# Fitting a Minibinder to the Helices of CsoR

An arginine projects from one helix of CsoR, a copper-sensing transcriptional repressor from Eubacteriales. In the starting complex with a 70-residue minibinder, it met three binder side chains at once: an aspartate, a phenylalanine and a methionine. Beside it stretched a largely nonpolar helical surface.

Target sequence: MKSSSGRSENQPQNSVVEARPPEHPFVDQHQLLQGEVLTRLKKIEGQVRGVYKMIESGRSCSEIVIQLAAIRSAVNRVGATVLTCHMAEIIENNTKDNKDIHASLNEFMDVFKKFS

Starting binder sequence: SVNVRAMTAKEISEYSDEEFDELGGFLTLSDLFLMMVAKVFREKGAPDEEVEELIAELKEMVEEKEEERQ

The two are predicted to dock like this:
């Protein structure tokens, strides 16, 4: 017996147990930063050291550019994750404080512009 | 390549982590951010309707930012 995921317009609001999870209705920001971001930053450290060694040993520019592109992709993934964490904070705070979410999202976009 | 702006959050969430990692090198930061929001919020159980509305609003704001740069 399969029920199709996403087809039901029934309220999936309480898809977990009867009550909602604790104070974080959508995202646990601590887990996102500690679990994913730190792990990816460790990988980036290794990639940067790898490029250093490639240049030291005289590898071709084309090989170096490919590795730099991989580092850029990894940094962008971390950046998107951190921005998602920040968005989750805004949503959580707006829910608690009854602030105008639109104004908060506009402020978020100013930070987003500086990063991009 | 992938047209994130044309996808629903549900469609975005169907990408595996491996597929997402492979796409990341070919996406703008804006598109990658939209994908990450969709994946994370759906994976943590946010109601589908709320995630789709959030993504739609973020797409509009990203597009306004991009128009300002031109």
């Amino acid at each position: 017996m399969k029920s199709s995921s996403g087809r039901s317009e029934n309220q999936p609001q309480n898809s977990v147990v009867e009550a909602r999870p604790p104070e974080h209705p959508f995202v646990d920001q601590h887990q996102l930063l500690q679990g994913e971001v730190l792990t990816r930053l460790k990988k980036i450290e290794g990639q940067v050291r790898g490029v250093y060694k490639m240049i030291e040993s005289g590898r071709s520019c084309s090989e170096i550019v490919i590795q730099l592109a991989a580092i850029r992709s990894a940094v962008n993934r971390v950046g998107a994750t951190v921005l998602t964490c920040h968005m989750a904070e805004i949503i959580e705070n707006n829910t608690k404080d009854n602030k105008d979410i639109h104004a908060s999202l506009n402020e978020f976009m100013d930070v987003f512009k500086k990063f991009s | 390549s992938v047209n994130v702006r044309a996808m629903t959050a549900k469609e975005i969430s169907e990408y595996s982590d491996e597929e997402f990692d492979e796409l990341g090198g070919f996406l703008t930061l804006s598109d990658l951010f939209l994908m990450m929001v969709a994946k994370v919020f759906r994976e943590k159980g946010a109601p589908d309707e709320e995630v789709e509305e959030l993504i739609a609003e973020l797409k509009e704001m990203v597009e306004e930012k991009e128009e300002e740069r031109q």

All structures and outcomes were computed rather than measured, with the effect of each replacement inferred from how a structure prediction model rated the interface. Each trial altered the incumbent, meaning the best design up to that point.

## Helix 3 and its flanks

Trial 1 changed the binder's Asp17 to Ser, at a position in helix 2 with no consistent target contact. The replacement was expected to hurt. The variant could not be placed reliably on the target, and the contacts offered no explanation.

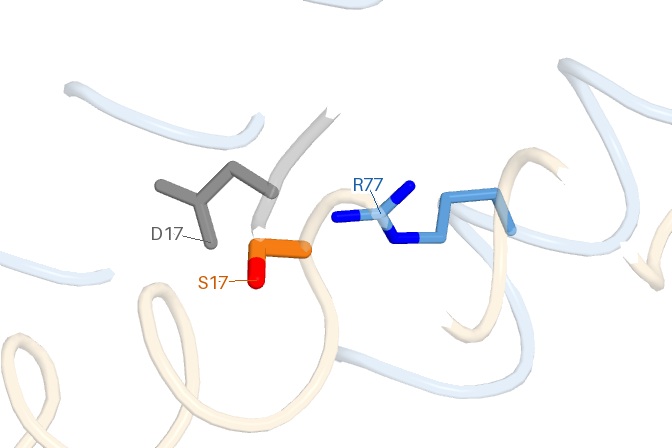
Asp17 to Ser near target Arg77, with the old side chain in gray, the new one in orange and the target residue in blue. Dashes in these pictures mark polar contacts in a single prediction; the text counts only contacts that most of the models share.

Trial 2 combined Ser30 to Leu in helix 3 with Arg69 to Gln in helix 4. The serine had rested against target Phe112, while the arginine only grazed target Ser116. This pair was also expected to hurt, and it gave no dependable binding geometry. Leucine may have crowded Phe112, although the two effects could not be separated.

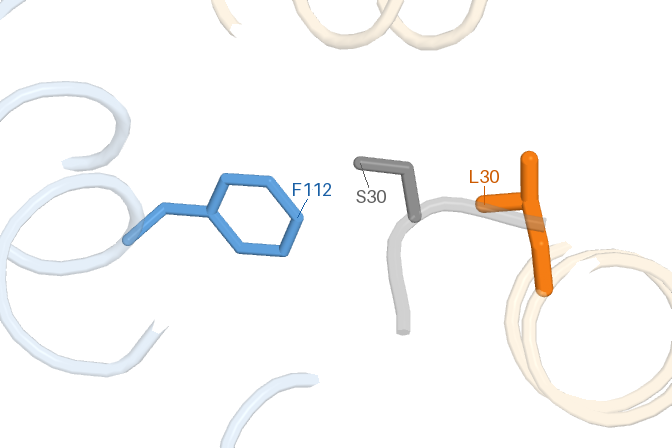
Ser30 to Leu beside target Phe112, with the variant overlaid on the incumbent's pose.

In trial 3, Phe41 to Gly replaced a helix 3 ring that lay against target Val27, Ala88 and Ile91. The prediction was that this would hurt. No convincing complex emerged, plausibly because glycine both leaves that nonpolar patch uncovered and makes a helix less stable.

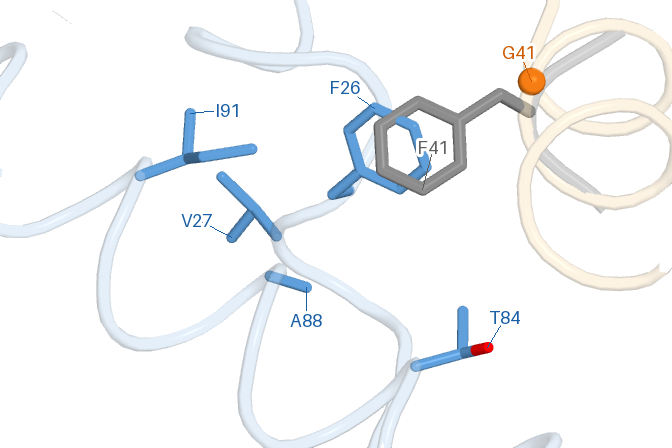
Phe41 to Gly among target Phe26, Val27, Thr84, Ala88 and Ile91.

Trial 4 moved one turn along the helix to change Lys44 to Leu. The lysine had only brushed target Phe26 and Val27. Its replacement was expected to hurt badly, and the binder's placement became uncertain. Such faint contacts hardly explained the loss, so the lysine's charge may have mattered to the binder itself.

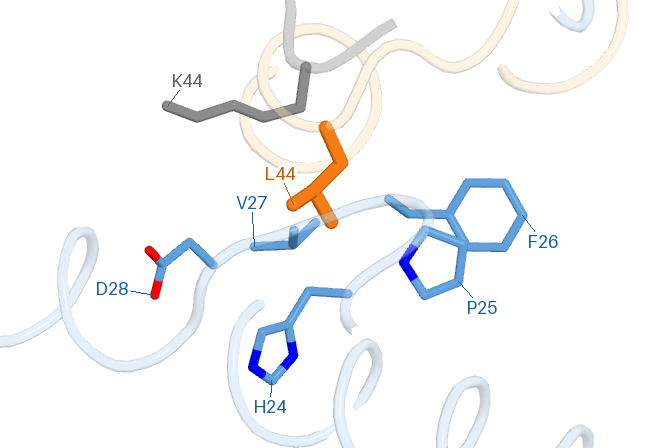
Lys44 to Leu, superimposed on the incumbent's pose, near target His24 through Asp28.

Trial 5 paired Leu29 to Trp with Phe41 to Leu. Leu29 had touched target Phe115 and Ser116, at the opposite end of helix 3 from Phe41 and its nonpolar patch. Together the replacements were expected to hurt greatly. With no trustworthy pose to inspect, excess bulk at position 29 and reduced coverage at position 41 both remained possible causes.

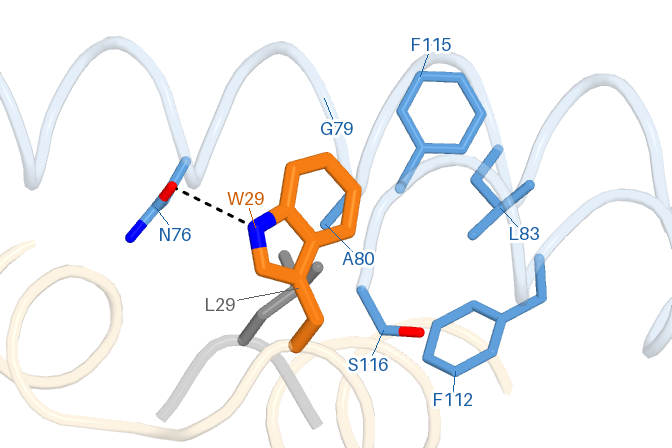
Leu29 to Trp with target Asn76, Leu83, Phe112, Phe115 and Ser116.

## The loop and helix 4

Trial 6 changed Ala46 to Gln in the loop after helix 3, where alanine sat against target Phe26. Little difference was expected, and the starting design remained the incumbent. Glutamine lightly touched target Pro25, and binder Val37 gained a contact with target Met87. This edge of the interface apparently had room for a longer polar side chain without rewarding it.

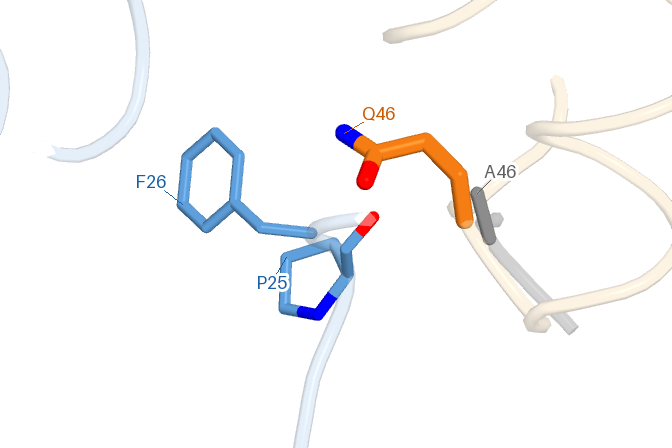
Ala46 to Gln beside target Pro25 and Phe26.

Trial 7 joined Phe41 to Thr with Leu58 to Trp. The phenylalanine had covered target Val27, Ala88 and Ile91, whereas the helix 4 leucine scarcely reached target Met87. The combination was expected to hurt severely and yielded no reliable complex. Threonine was probably a poor substitute for a broad nonpolar ring, and tryptophan may have been too large.

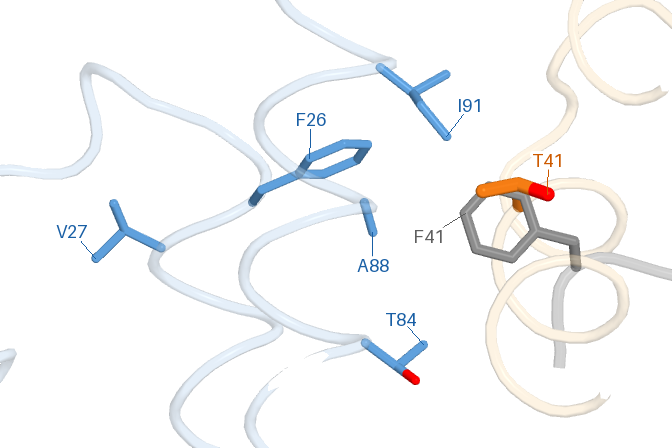
Phe41 to Thr facing target Phe26, Val27, Thr84, Ala88 and Ile91.

In trial 8, Glu57 to Leu replaced a helix 4 residue that hydrogen-bonded to target His102 and leaned on target Leu105. It was expected neither to help nor to hurt, and was not kept. Leucine lay against both target residues, suggesting that nonpolar contact roughly made up for the lost hydrogen bond.

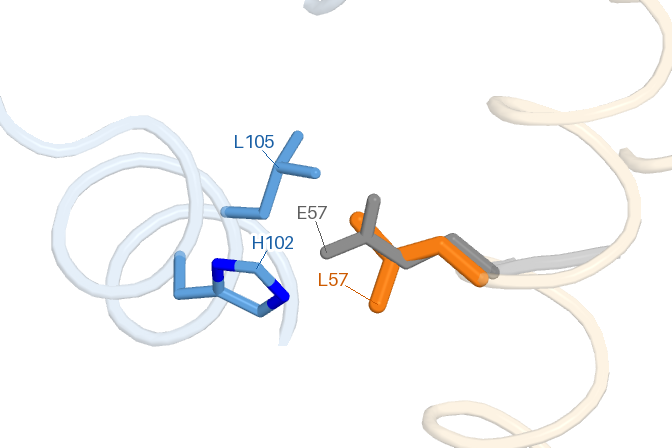
Glu57 to Leu with target His102 and Leu105.

## The central face and its surroundings

Trial 9 made two replacements in helix 3, Leu32 to Asp and Val37 to Ser. Leu32 had contacted target Asn76 and Ala80, and Val37 had met target Thr84. The pair was expected to hurt a great deal, leaving the binder without a well-defined position. A likely reason was the cost of stripping water from charged or polar groups at a mostly nonpolar face.

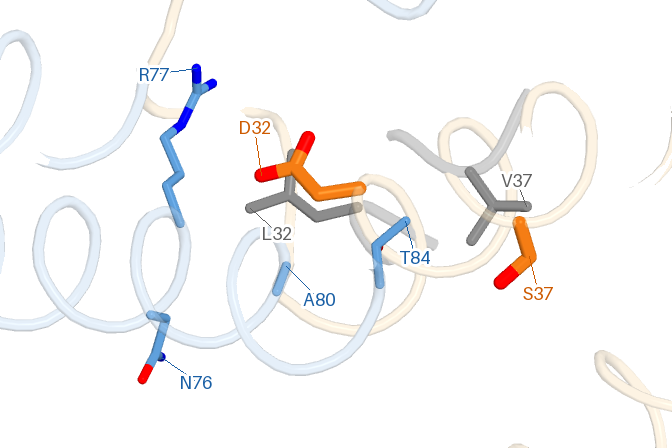
Leu32 to Asp and Val37 to Ser opposite target Asn76, Arg77, Ala80 and Thr84.

Gly45 to Ser and Leu58 to Met came together in trial 10. The loop glycine had no lasting target contact, and the leucine had only its marginal one with target Met87. These replacements were expected to hurt sharply. No credible pose was available to show why, but glycine can adopt loop conformations that are less favorable for serine.

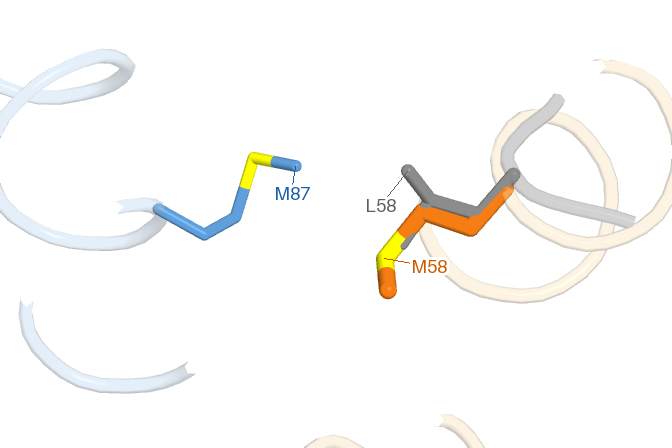
Leu58 to Met near target Met87.

Trial 11 changed Ser16 to Leu in the loop before helix 2, another position without a steady partner on the target. This single replacement was expected to hurt badly, and the docking became unreliable. Contacts did not account for it. Serine often caps the start of a helix with its hydroxyl group, a role that leucine could not have filled.

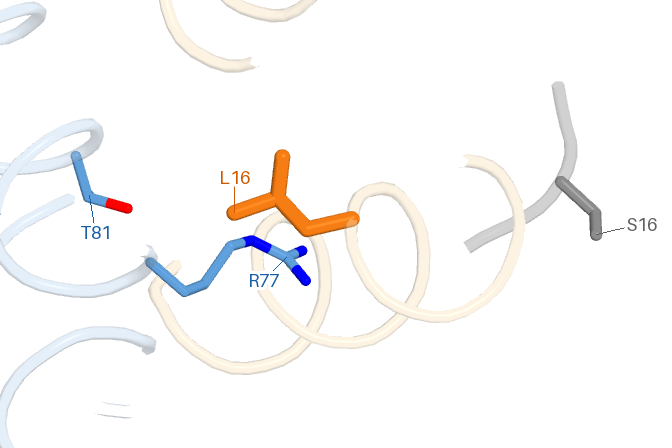
Ser16 to Leu, overlaid on the incumbent's pose, with target Arg77 and Thr81.

Trial 12 combined Val37 to Glu, at the contact with target Thr84, and Glu50 to Arg, at a helix 4 position with no regular target contact. Here too the changes were expected to hurt greatly, and no clear binding mode appeared. As in trial 9, a polar group at position 37 was a reasonable suspect, but neither trial tested it alone.

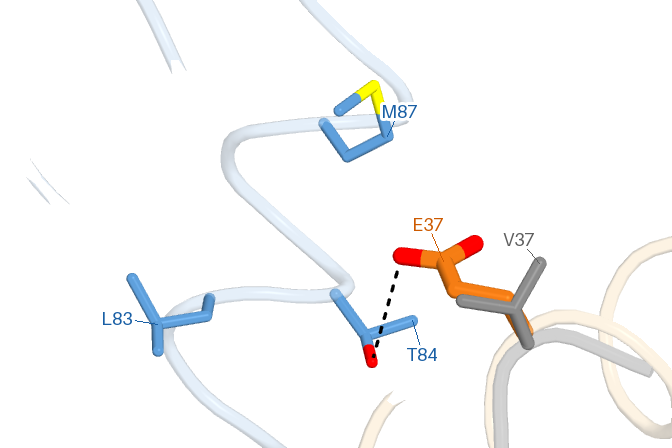
Val37 to Glu facing target Leu83, Thr84 and Met87.

## The arginine patch

Trial 13 changed Phe20 to Lys and Gly25 to Ser in helix 2. The ring had lain against target Arg77, and the glycine backbone had hydrogen-bonded to target Ser73. The pair was expected to hurt severely. The resulting complex was too uncertain to interpret, though lysine would presumably have brought a repelling positive charge close to the arginine.

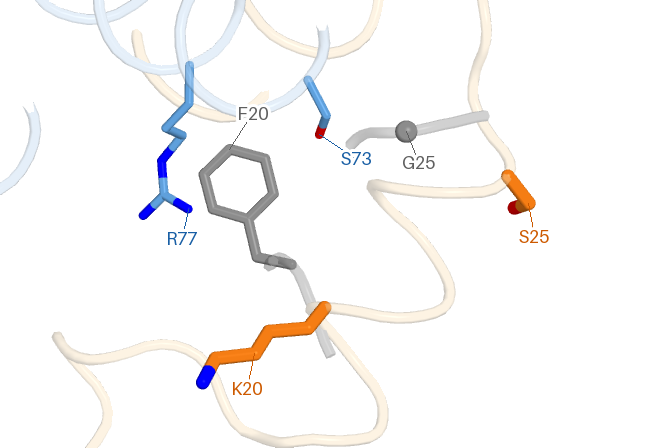
Gly25 to Ser and Phe20 to Lys, superimposed on the incumbent's pose, with target Ser73 and Arg77.

In trial 14, Asp21 to Trp replaced the helix 2 residue that formed salt bridges with target Arg40 and Arg77. By itself, this was expected to hurt a great deal. The binder had no dependable placement, probably because a bulky neutral ring could not stand in for a carboxylate paired with two positive charges.

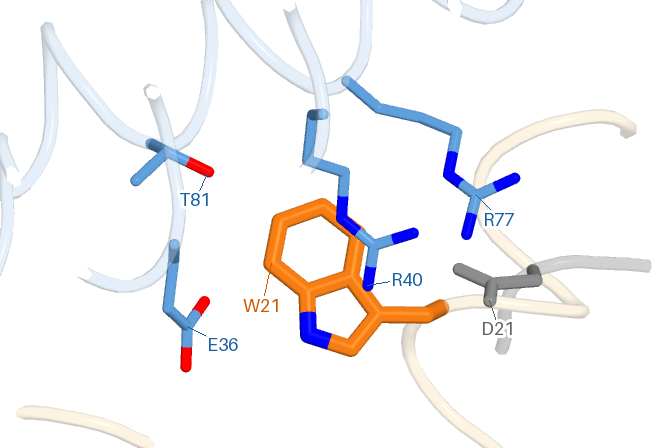
Asp21 to Trp among target Glu36, Arg40, Arg77 and Thr81.

## The aromatic patch near the target's C terminus

Trial 15 coupled Leu29 to Gln with Phe33 to Tyr in helix 3. Leu29 had met target Phe115 and Ser116, while Phe33 nestled against target Leu83, Phe108 and Phe112. The changes were expected to hurt, and the pose was left in doubt. Both added polar groups near the target's aromatic rings, so either could have been responsible.

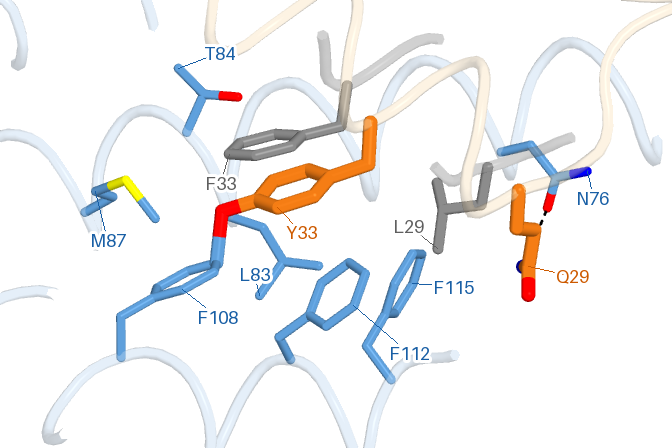
Phe33 to Tyr and Leu29 to Gln with target Asn76, Leu83, Phe108, Phe112 and Phe115.

Trial 16 coupled Gly25 to Pro with Phe33 to Val. The glycine had supplied the backbone hydrogen bond to target Ser73, and the phenylalanine had faced target Leu83, Phe108 and Phe112. This pair was expected to help greatly, and the variant became the incumbent.

Proline rested against Ser73, and valine touched target Ala80, Phe108 and Phe112. Elsewhere, binder Leu29 gained a contact with target Phe112, and binder Leu58 with target Phe108. Proline may have stiffened the approach to helix 3, while the smaller valine may have let its neighbors settle closer. Neither replacement was tried alone, so the credit belonged to the pair.

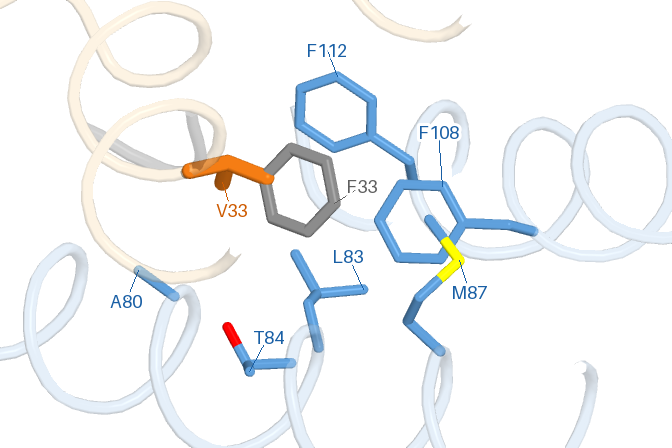
Phe33 to Val among target Ala80, Leu83, Thr84, Met87, Phe108 and Phe112.

Trial 17 changed Lys65 to His in helix 4. In the new incumbent, lysine lay against target Met109 and Lys113 and hydrogen-bonded to target Ser116. The replacement was expected to help, and it was kept. Histidine preserved the hydrogen bond and the Lys113 contact but met target Phe112 in place of Met109, while binder Leu32 lost a contact with target Arg77. A mostly neutral ring may have suited both the aromatic neighbor and the positively charged one better than lysine did.

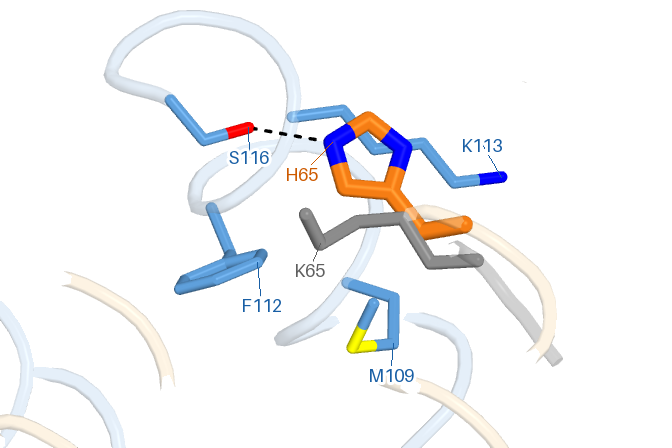
Lys65 to His with target Met109, Phe112, Lys113 and Ser116.

## The whole interface

The best design carried Gly25 to Pro, Phe33 to Val and Lys65 to His. Its interface was modelled with confidence, and it was predicted to be far better than the start.

Final binder sequence: SVNVRAMTAKEISEYSDEEFDELGPFLTLSDLVLMMVAKVFREKGAPDEEVEELIAELKEMVEEHEEERQ

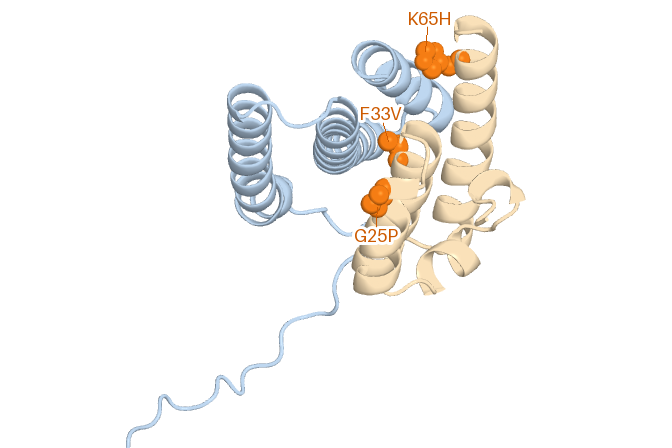
The final complex, with the target in pale blue, the binder in pale orange and the side chains that differ from the start as orange spheres.

At the target's arginine patch, the predictions favored a binder with acidic Asp21 to bridge Arg40 and Arg77, accompanied by aromatic Phe20. Along binder helix 3 they favored a nonpolar stripe of Leu29, Leu32, Val33, Met36, Val37 and Val40, ending with the large Phe41 against target Met87, Ala88 and Ile91. Compact valine at position 33 was preferred in combination with proline at position 25.

Binder helix 4 extended that face with Leu54, Leu58, Met61 and Val62, which together covered target Leu105, Phe108, Met109 and Phe112. Histidine was favored over lysine at position 65, while position 57 accepted either glutamate or leucine.

The predictions disfavored losing Asp21 or Phe41. They also went against polar or much bulkier residues along the nonpolar face, although that evidence came from paired replacements. Finally, they favored retaining binder Ser16, Asp17 and Lys44, showing that a residue with little or no target contact was not necessarily free to change.